# Side-chain replacements in a nanobody against a Candidatus Omnitrophota cytotoxin

The starting design is a nanobody (VHH) modelled against a helical face and neighbouring loops and strands of a cytotoxin from unclassified Candidatus Omnitrophota. All structures and binding effects here are computed, and experiments might show otherwise.

Target, possibly one domain of the protein: MVHYQVSIPPHVAAVLTHLPPAIKRDAKQALRILSTDPHAGDPLKKELVGLWKYRIRSFRIVYRIVAEPRMIRVMGVAPRSTIYDMVRAVIRQRET

Starting design: QVQLVESGGGLVQPRGSLRLSCAASGFSLRFALMSWYRQAPGKEREMVSTIYGSDEFKNYSDSVKGRFTISRDNAKNTVYLHMNSLKPEDTAVYYCNAIGFTPLPWGQGTQVTVSS

Folding the sequences together gives this model.
């Protein structure tokens, strides 16, 4: 069994702490699944190529799979209606 | 610069109503988990309500559930807390905060006082 470490930035960890109990529980379980099966989610396309998503009810975890060292880098956790615009905005700001 | 400003507090009688406002500047509140907190004298700050993403994703503490409603207006970049059936126990300074991409210091808050 191959294990990937899960890297959660402080701002994402803060969001996870404030989620409703049921969503928080499902998010923790999702991260455990991804640590042993990083491809359990779906790859993103277009301007988000290289990133992956994992569904938690109406929420999404967007993450990057890093092969060396074996790591899941969490990019964000947010409702489906918001997460992709949020990640796009973050990526654009880093390039300017 | 990034800023949150609370307003709308005041003195109100029991069973009265108030609407608090949290105006954001320097960032779009639609991307943040927006929360209302309150702190009564001698007590720890406690969460009151949160809103995240669309208006359908809202949460409330048990002490205010059914009496308070959180909402937001993306065009005005403002979050509201509609408080109904107010009780003396709701007396506190109310703060809003944004959790997510931008850590922000607590603002001055807005005082709500419910007469006994």
């Amino acid at each position: 069994m191959v294990h990937y470490q899960v890297s959660i930035p402080p701002h994402v960890a803060a969001v996870l702490t404030h989620l409703p109990p049921a969503i928080k529980r499902d998010a923790k379980q999702a991260l455990r699944i991804l640590s042993t099966d990083p491809h359990a989610g779906d790859p993103l396309k277009k301007e988000l190529v290289g990133l992956w998503k994992y569904r938690i009810r109406s929420f999404r975890i967007v993450y990057r799979i890093v092969a060396e060292p074996r790591m899941i880098r969490v990019m964000g956790v947010a409702p489906r209606s918001t997460i992709y615009d949020m990640v796009r905005a973050v990526i654009r700001q880093r390039e300017t | 610069q990034v800023q949150l400003v609370e307003s709308g507090g005041g003195l109100v009688q029991p069973r009265g109503s108030l609407r608090l406002s949290c105006a954001a500047s320097g960032f779009s509140l639609r991307f943040a988990l927006m929360s209302w907190y309150r702190q009564a004298p001698g007590k720890e700050r406690e969460m009151v309500s949160t809103i995240y993403g669309s208006d359908e994703f809202k949460n409330y503490s048990d002490s205010v559930k059914g009496r308070f409603t959180i909402s937001r207006d993306n065009a005005k970049n403002t979050v509201y807390l509609h408080m109904n059936s107010l009780k003396p126990e709701d007396t506190a300074v109310y703060y809003c905060n944004a959790i997510g991409f931008t850590p922000l210091p607590w603002g001055q808050g807005t005082q709500v006082t419910v007469s006994s």

Numbering is sequential along each chain, not by an antibody scheme. In the binder's CDR1, Arg30 forms a salt bridge with target Asp85, Phe31 lies against the same stretch, and Leu33 meets target His18, to which framework Tyr37 hydrogen-bonds. In CDR2, Tyr52 and Phe57 flank target Phe59. In CDR3, Ile99 rests on target Ala14, Val15 and His18.

All replacements are in the binder, and each round is compared with the parent, the best design so far.

Round 1. The replacements are p.Phe31Leu/p.Phe57Asn/p.Gly100Thr. Phe31 covers target Thr82, Asp85, Met86 and Ala89, Phe57 touches target Pro20 and Phe59, and Gly100 in CDR3 grazes target His11 and Val15. Predicted affinity is higher, and the variant becomes the parent. Leu31 keeps target Thr82 and Asp85, Asn57 keeps target Phe59, and Thr100 just reaches target His11. The reduced contacts do not explain the gain, though neither aromatic ring appears necessary.

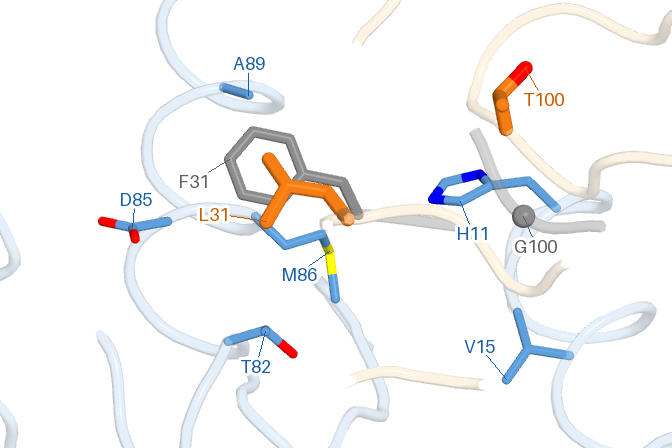
Close-up of p.Phe31Leu/p.Gly100Thr with target His11, Val15, Thr82, Asp85, Met86 and Ala89, showing old side chains in gray, new ones in orange and target residues in blue. Here and below, any dashes link polar atoms that lie close in one sampled model; the text goes by what most predictions agree on, which may be fewer bonds.

Round 2. In p.Thr50His/p.Phe101His, CDR2 gives up a threonine that brushes target His18, and CDR3 a phenylalanine packed on target His11 and Val90. The variant is expected to be a much weaker binder and has no reliable pose. Histidine may crowd position 50 or be too polar at 101.

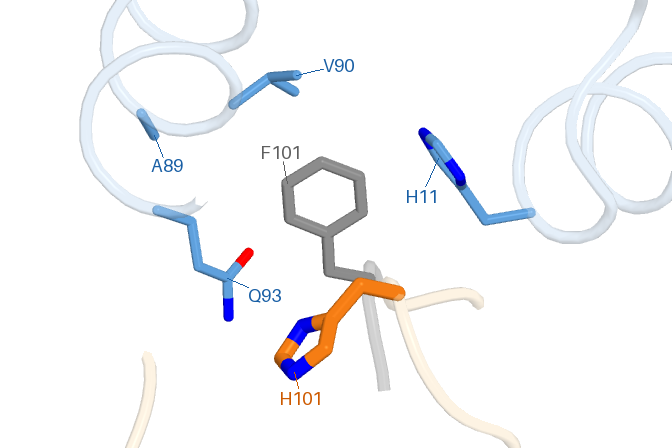
p.Phe101His, overlaid on the parent's pose, with target His11, Ala89, Val90 and Gln93.

Round 3. The single replacement p.Asn57Asp alters the side chain lying against target Phe59. Predicted affinity is lower, and the binding mode becomes uncertain. The two residues are nearly the same shape, so the likely cost is placing a negative charge beside an aromatic ring or losing the amide's hydrogen-bond donor.

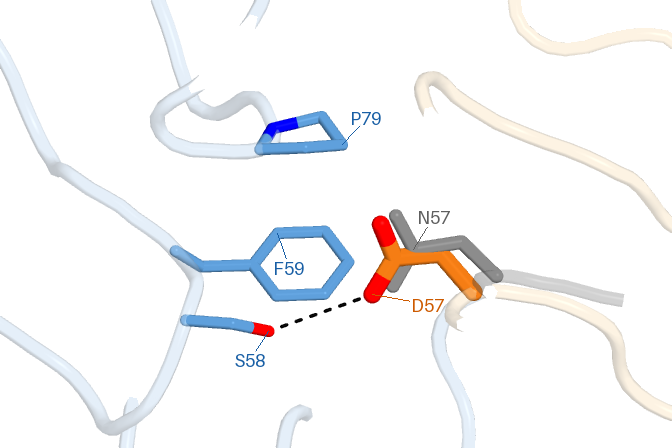
p.Asn57Asp with target Ser58, Phe59 and Pro79.

Round 4. This variant carries p.Leu33Ser/p.Gly53Leu/p.Phe101Ile. Leu33 packs on target Val15 and His18, Gly53 in CDR2 skims target Pro79 and Thr82, and Phe101 meets target His11 and Val90. A far weaker binder is expected, with no dependable placement. Lost hydrophobic surface at 33, added bulk at 53 and the missing ring at 101 could each contribute.

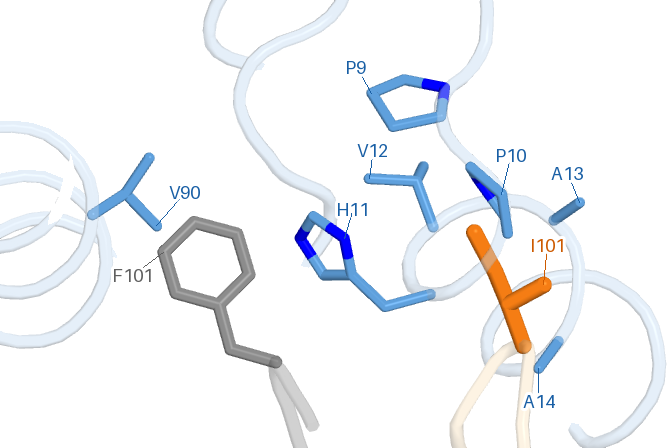
p.Phe101Ile, overlaid on the parent's pose, with target Pro9 to Ala14 and Val90.

Round 5. The replacement p.Tyr52Phe removes a hydroxyl. Tyr52 sits among target Val15, Leu19, Phe59, Val77, Ala78 and Pro79 and hydrogen-bonds to the Val77 backbone. Predicted affinity is essentially unchanged, and the parent stays. Phe52 loses that bond and target Leu19 and Val77, but adds target Met86. The ring probably does most of the work in this hydrophobic pocket.

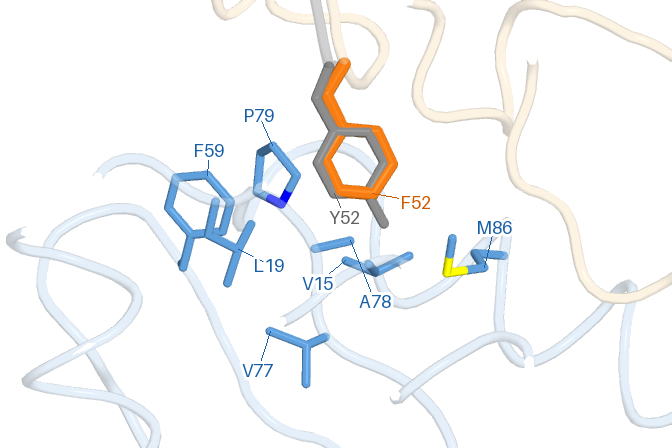
p.Tyr52Phe with target Val15, Leu19, Phe59, Val77, Ala78, Pro79 and Met86.

Round 6. In p.Leu33Val/p.Tyr52Phe, the same tyrosine changes along with the leucine on target Val15 and His18. The pair is expected to make a stronger binder and is carried forward. Val33 only grazes target Val15, while Phe52 now meets target His18, Leu19, Pro20, Phe59 and Pro79. Binder Thr50 packs on target His18, binder Asn57 hydrogen-bonds to target Ser58, and binder Asn59 to the target His18 backbone. Since Phe52 alone is neutral, the shorter Val33, perhaps together with it, seems to let CDR2 settle differently.

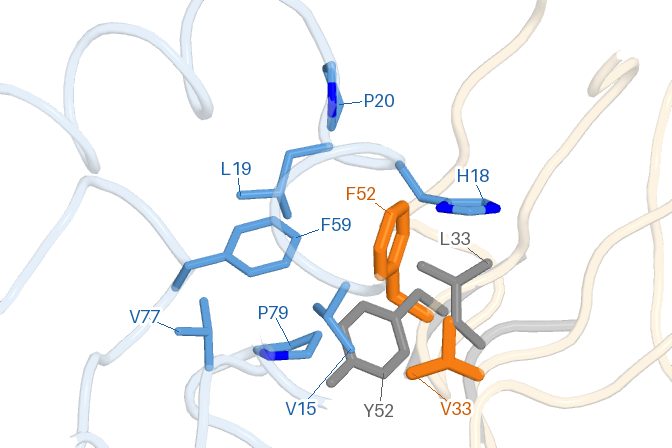
p.Leu33Val/p.Tyr52Phe with target Val15, His18, Leu19, Pro20, Phe59 and Pro79.

Round 7. The replacements are p.Asn57Asp/p.Phe101Val. Asn57 bonds to target Ser58 and packs on target Phe59 and Pro79, while Phe101 rests on target His11. Predicted affinity is much lower, and no pose can be trusted. Asp57 is already unfavorable alone in round 3, and valine may be too short to replace the ring.

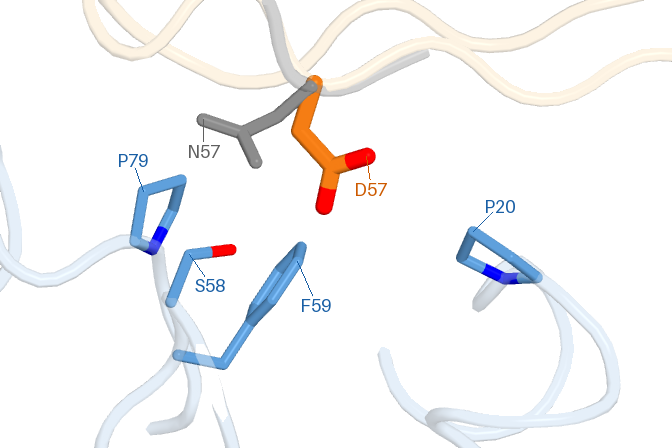
p.Asn57Asp, overlaid on the parent's pose, with target Pro20, Ser58, Phe59 and Pro79.

Round 8. With p.Val33Lys/p.Phe52Tyr/p.Asn59Phe, the valine near target Val15 and the ring in the pocket both change. So does binder Asn59 in CDR2, which bonds to the backbone of target His18 and Leu19 and touches target Pro20. The expectation is a much weaker binder, without a settled pose. Tyr52 is tolerated earlier, so the likelier causes are a charge at 33 and the loss of the amide at 59.

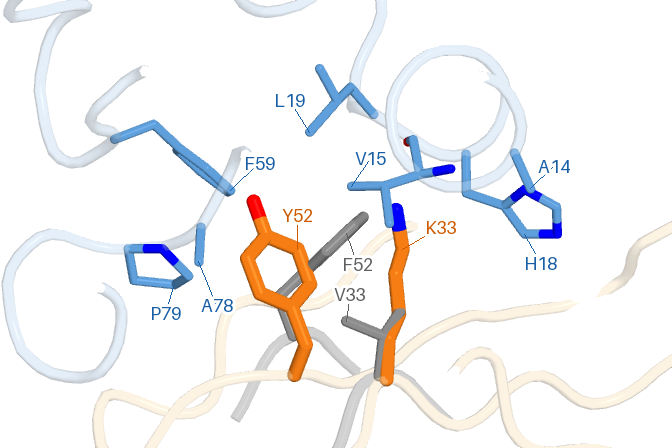
p.Val33Lys/p.Phe52Tyr, overlaid on the parent's pose, with target Val15, His18, Leu19, Phe59 and Pro79.

Round 9. The variant p.Val33Ala/p.Ser35Asp/p.Phe101Tyr changes two CDR1 residues in light contact with target Val15 and His18, respectively, and the ring on target His11. Predicted affinity is far lower, with the orientation left unresolved. Ala33 may leave a gap and Asp35 may bury a charge, but the three effects cannot be separated.

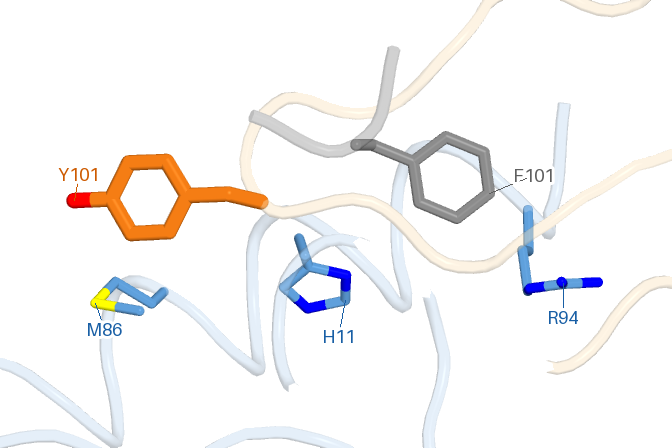
p.Phe101Tyr with target His11, Met86 and Arg94.

Round 10. Here the replacements are p.Ser54Gly/p.Asn57Tyr/p.Phe101Tyr. Ser54 in CDR2 brushes target Ser81, Asn57 engages target Ser58, Phe59 and Pro79, and Phe101 contacts target His11. This combination is expected to be a weaker binder. Gly54 makes no lasting contact, Tyr57 keeps all three partners, and Tyr101 adds target Val90 and a hydrogen bond to target Arg94. The contacts do not account for the decline.

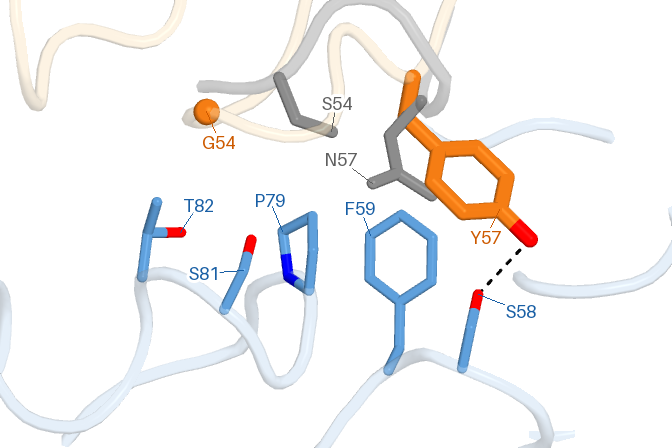
p.Ser54Gly/p.Asn57Tyr with target Ser58, Phe59, Pro79, Ser81 and Thr82.

Round 11. The replacement p.Pro103Gly affects a CDR3 residue with no stable target contact. Predicted affinity is higher, giving a new parent. Gly103 also stays clear of the target, but binder Leu31 now packs on target Met86, binder Val33 on target Val15, and binder Ile99 on target His11. Removing proline's backbone constraint plausibly lets the loop seat better.

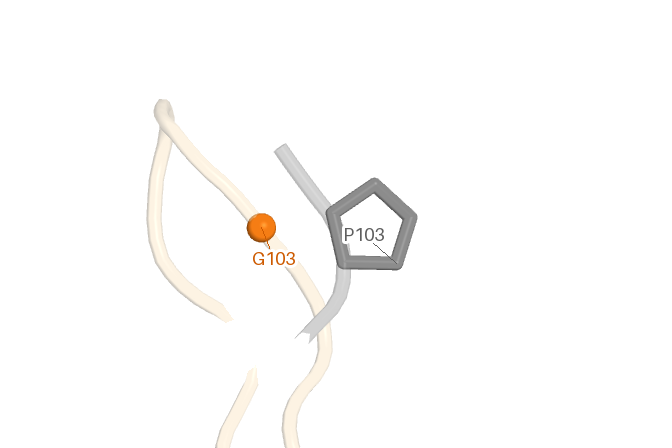
p.Pro103Gly, with no target residue near enough to be drawn.

Round 12. In p.Gly53Gln/p.Ile99Gln, Gly53 starts out skimming target Pro79, Ser81 and Thr82, and Ile99 packed on target His11, Ala14, Val15 and His18. The variant has much lower predicted affinity and no credible pose. A polar amide probably suits the helix's nonpolar patch poorly, and position 53 may lack room.

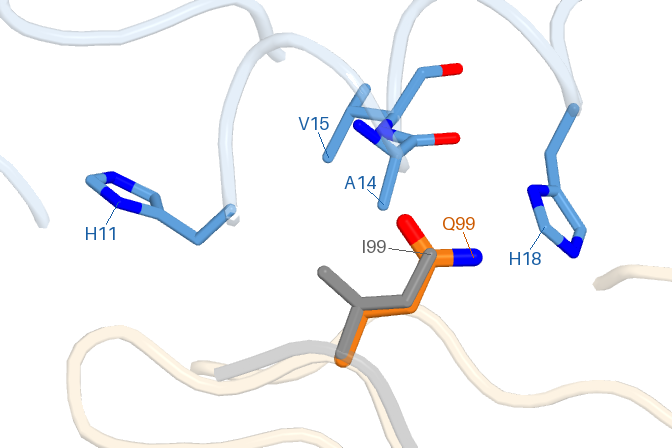
p.Ile99Gln, overlaid on the parent's pose, with target His11, Ala14, Val15 and His18.

Round 13. The set p.Gly53Pro/p.Lys58Thr/p.Thr102Glu changes three marginal contacts: Gly53 as before, binder Lys58 in CDR2 near target Pro20, and Thr102 in CDR3 near target Gln93. A much weaker binder is expected, and its position is uncertain. Such light contacts explain little. All three variants replacing Gly53 fare badly, which suggests a need for its small size or flexibility, though none isolates it.

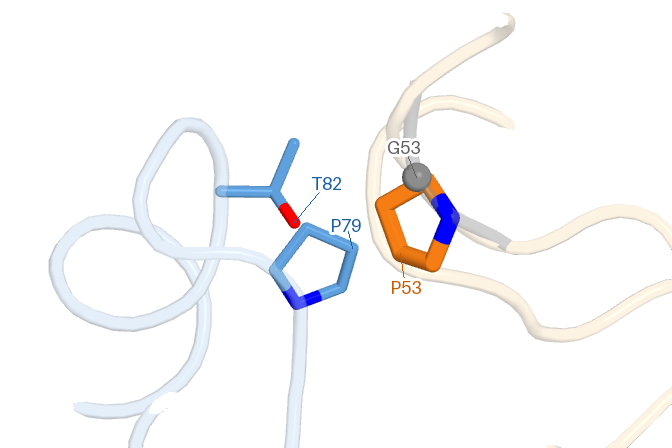
p.Gly53Pro, overlaid on the parent's pose, with target Pro79 and Thr82.

Round 14. The replacements are p.Leu29Phe/p.Ser54Gly/p.Phe101Tyr. Leu29 in CDR1 has no persistent target contact, Ser54 grazes target Pro79 and Ser81, and Phe101 lies on target His11, Ala89, Val90 and Gln93. Predicted affinity is higher, and all three are kept. Phe29 stays off the target, Gly54 brushes target Ser81 and Thr82, and Tyr101 retains all four partners. Binder Tyr37 gains packing on target His18, while binder Val33 loses it on target Val15. Round 10 shares two of these replacements, so the difference may lie in Phe29, the retained Asn57 or the inherited Gly103.

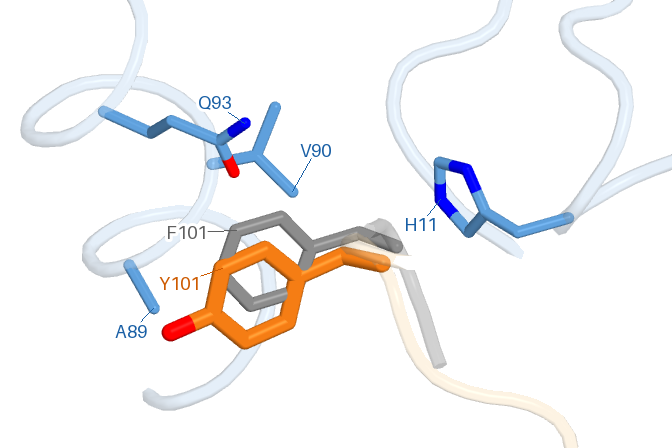
p.Phe101Tyr with target His11, Ala89, Val90 and Gln93.

Round 15. The replacement p.Ser35Arg lengthens a side chain that only just reaches target His18. The result is expected to be a far weaker binder. Arg35 packs on and hydrogen-bonds to target His18, but binder Tyr37 loses its packing there, and binder Asn59 loses target Pro20 and its bond to the target Leu19 backbone. The large, charged residue appears to displace more than it adds.

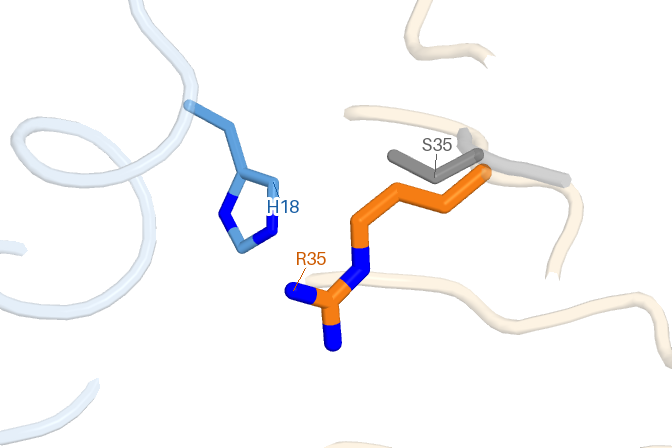
p.Ser35Arg with target His18.

Round 16. The variant p.Asn57Met/p.Asn59Val/p.Ile99His replaces the amides bonded to target Ser58 and to the target His18–Leu19 backbone, along with the isoleucine on the helix from target His11 to His18. Predicted affinity is much lower, and no clear pose emerges. Methionine and valine cannot reproduce those side-chain bonds, and histidine probably fits the helix less well.

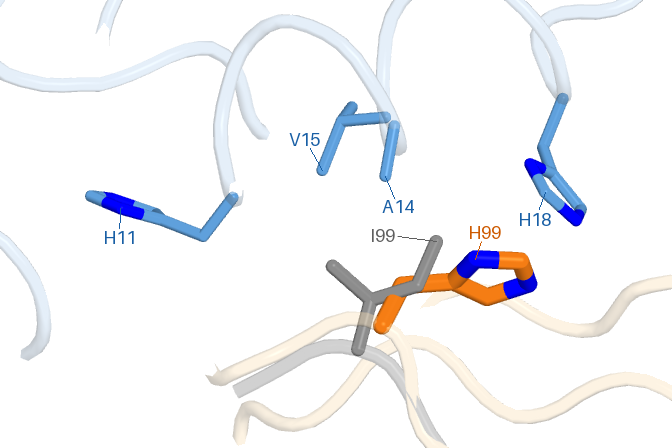
p.Ile99His, overlaid on the parent's pose, with target His11, Ala14, Val15 and His18.

Round 17. The replacements p.Ile99Tyr/p.Thr100Gln/p.Tyr101His all lie in CDR3. Ile99 covers the same helix, Thr100 grazes target His11, and Tyr101 bridges target His11, Ala89, Val90 and Gln93. Expected binding is far weaker, again without a reliable pose. Tyr99 may be too bulky and His101 too small and polar, though neither is tested alone.

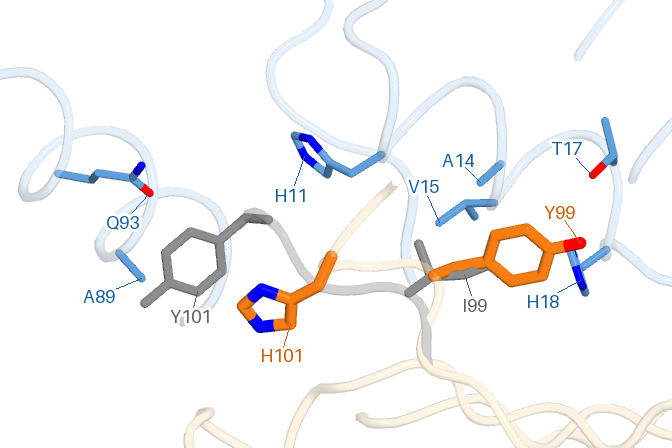
p.Ile99Tyr/p.Tyr101His, overlaid on the parent's pose, with target His11, Ala14, Val15, His18, Ala89 and Gln93.

The best design is that of round 14, which carries p.Leu29Phe/p.Phe31Leu/p.Leu33Val/p.Tyr52Phe/p.Ser54Gly/p.Phe57Asn/p.Gly100Thr/p.Phe101Tyr/p.Pro103Gly. Its interface is modelled with confidence, and its predicted affinity is much higher than that of the starting design.

Final design: QVQLVESGGGLVQPRGSLRLSCAASGFSFRLAVMSWYRQAPGKEREMVSTIFGGDENKNYSDSVKGRFTISRDNAKNTVYLHMNSLKPEDTAVYYCNAITYTGLPWGQGTQVTVSS

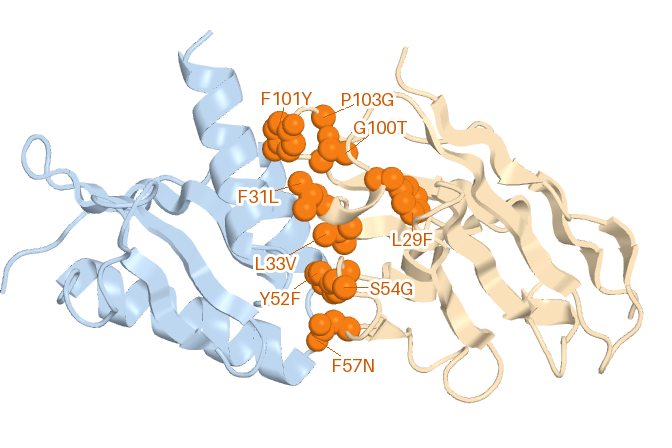
The whole final complex, with the target in pale blue, the binder in pale orange and side chains that differ from the start as orange spheres.

The predictions favor a binder that surrounds target His18 with Tyr37, Thr50, Phe52, Asn59 and Ile99. Binder position 52 suits an aromatic ring in the pocket by target Phe59 and Pro79, with the hydroxyl dispensable. Position 99 suits a branched aliphatic residue on target Ala14 and Val15, and 101 suits phenylalanine or tyrosine between target His11 and Val90. Neutral amides at binder 57 and 59 supply hydrogen bonds to target Ser58 and the His18–Leu19 backbone. Binder Arg30, never varied, pairs with target Asp85, and binder Leu31 packs alongside. Valine at 33, a small residue at 35, and glycine at 53 and 103 appear to help these contacts seat.

The clearest things to avoid are Asp57 and Arg35 in the binder, each of which lowers predicted affinity alone. Evidence from combined replacements also argues, less firmly, against charge at 33, any substitute for Gly53, polar or bulky residues at 99, and loss of the amide at 59 or the six-membered ring at 101. New contacts do not by themselves raise predicted affinity, especially when they displace those already around target His18.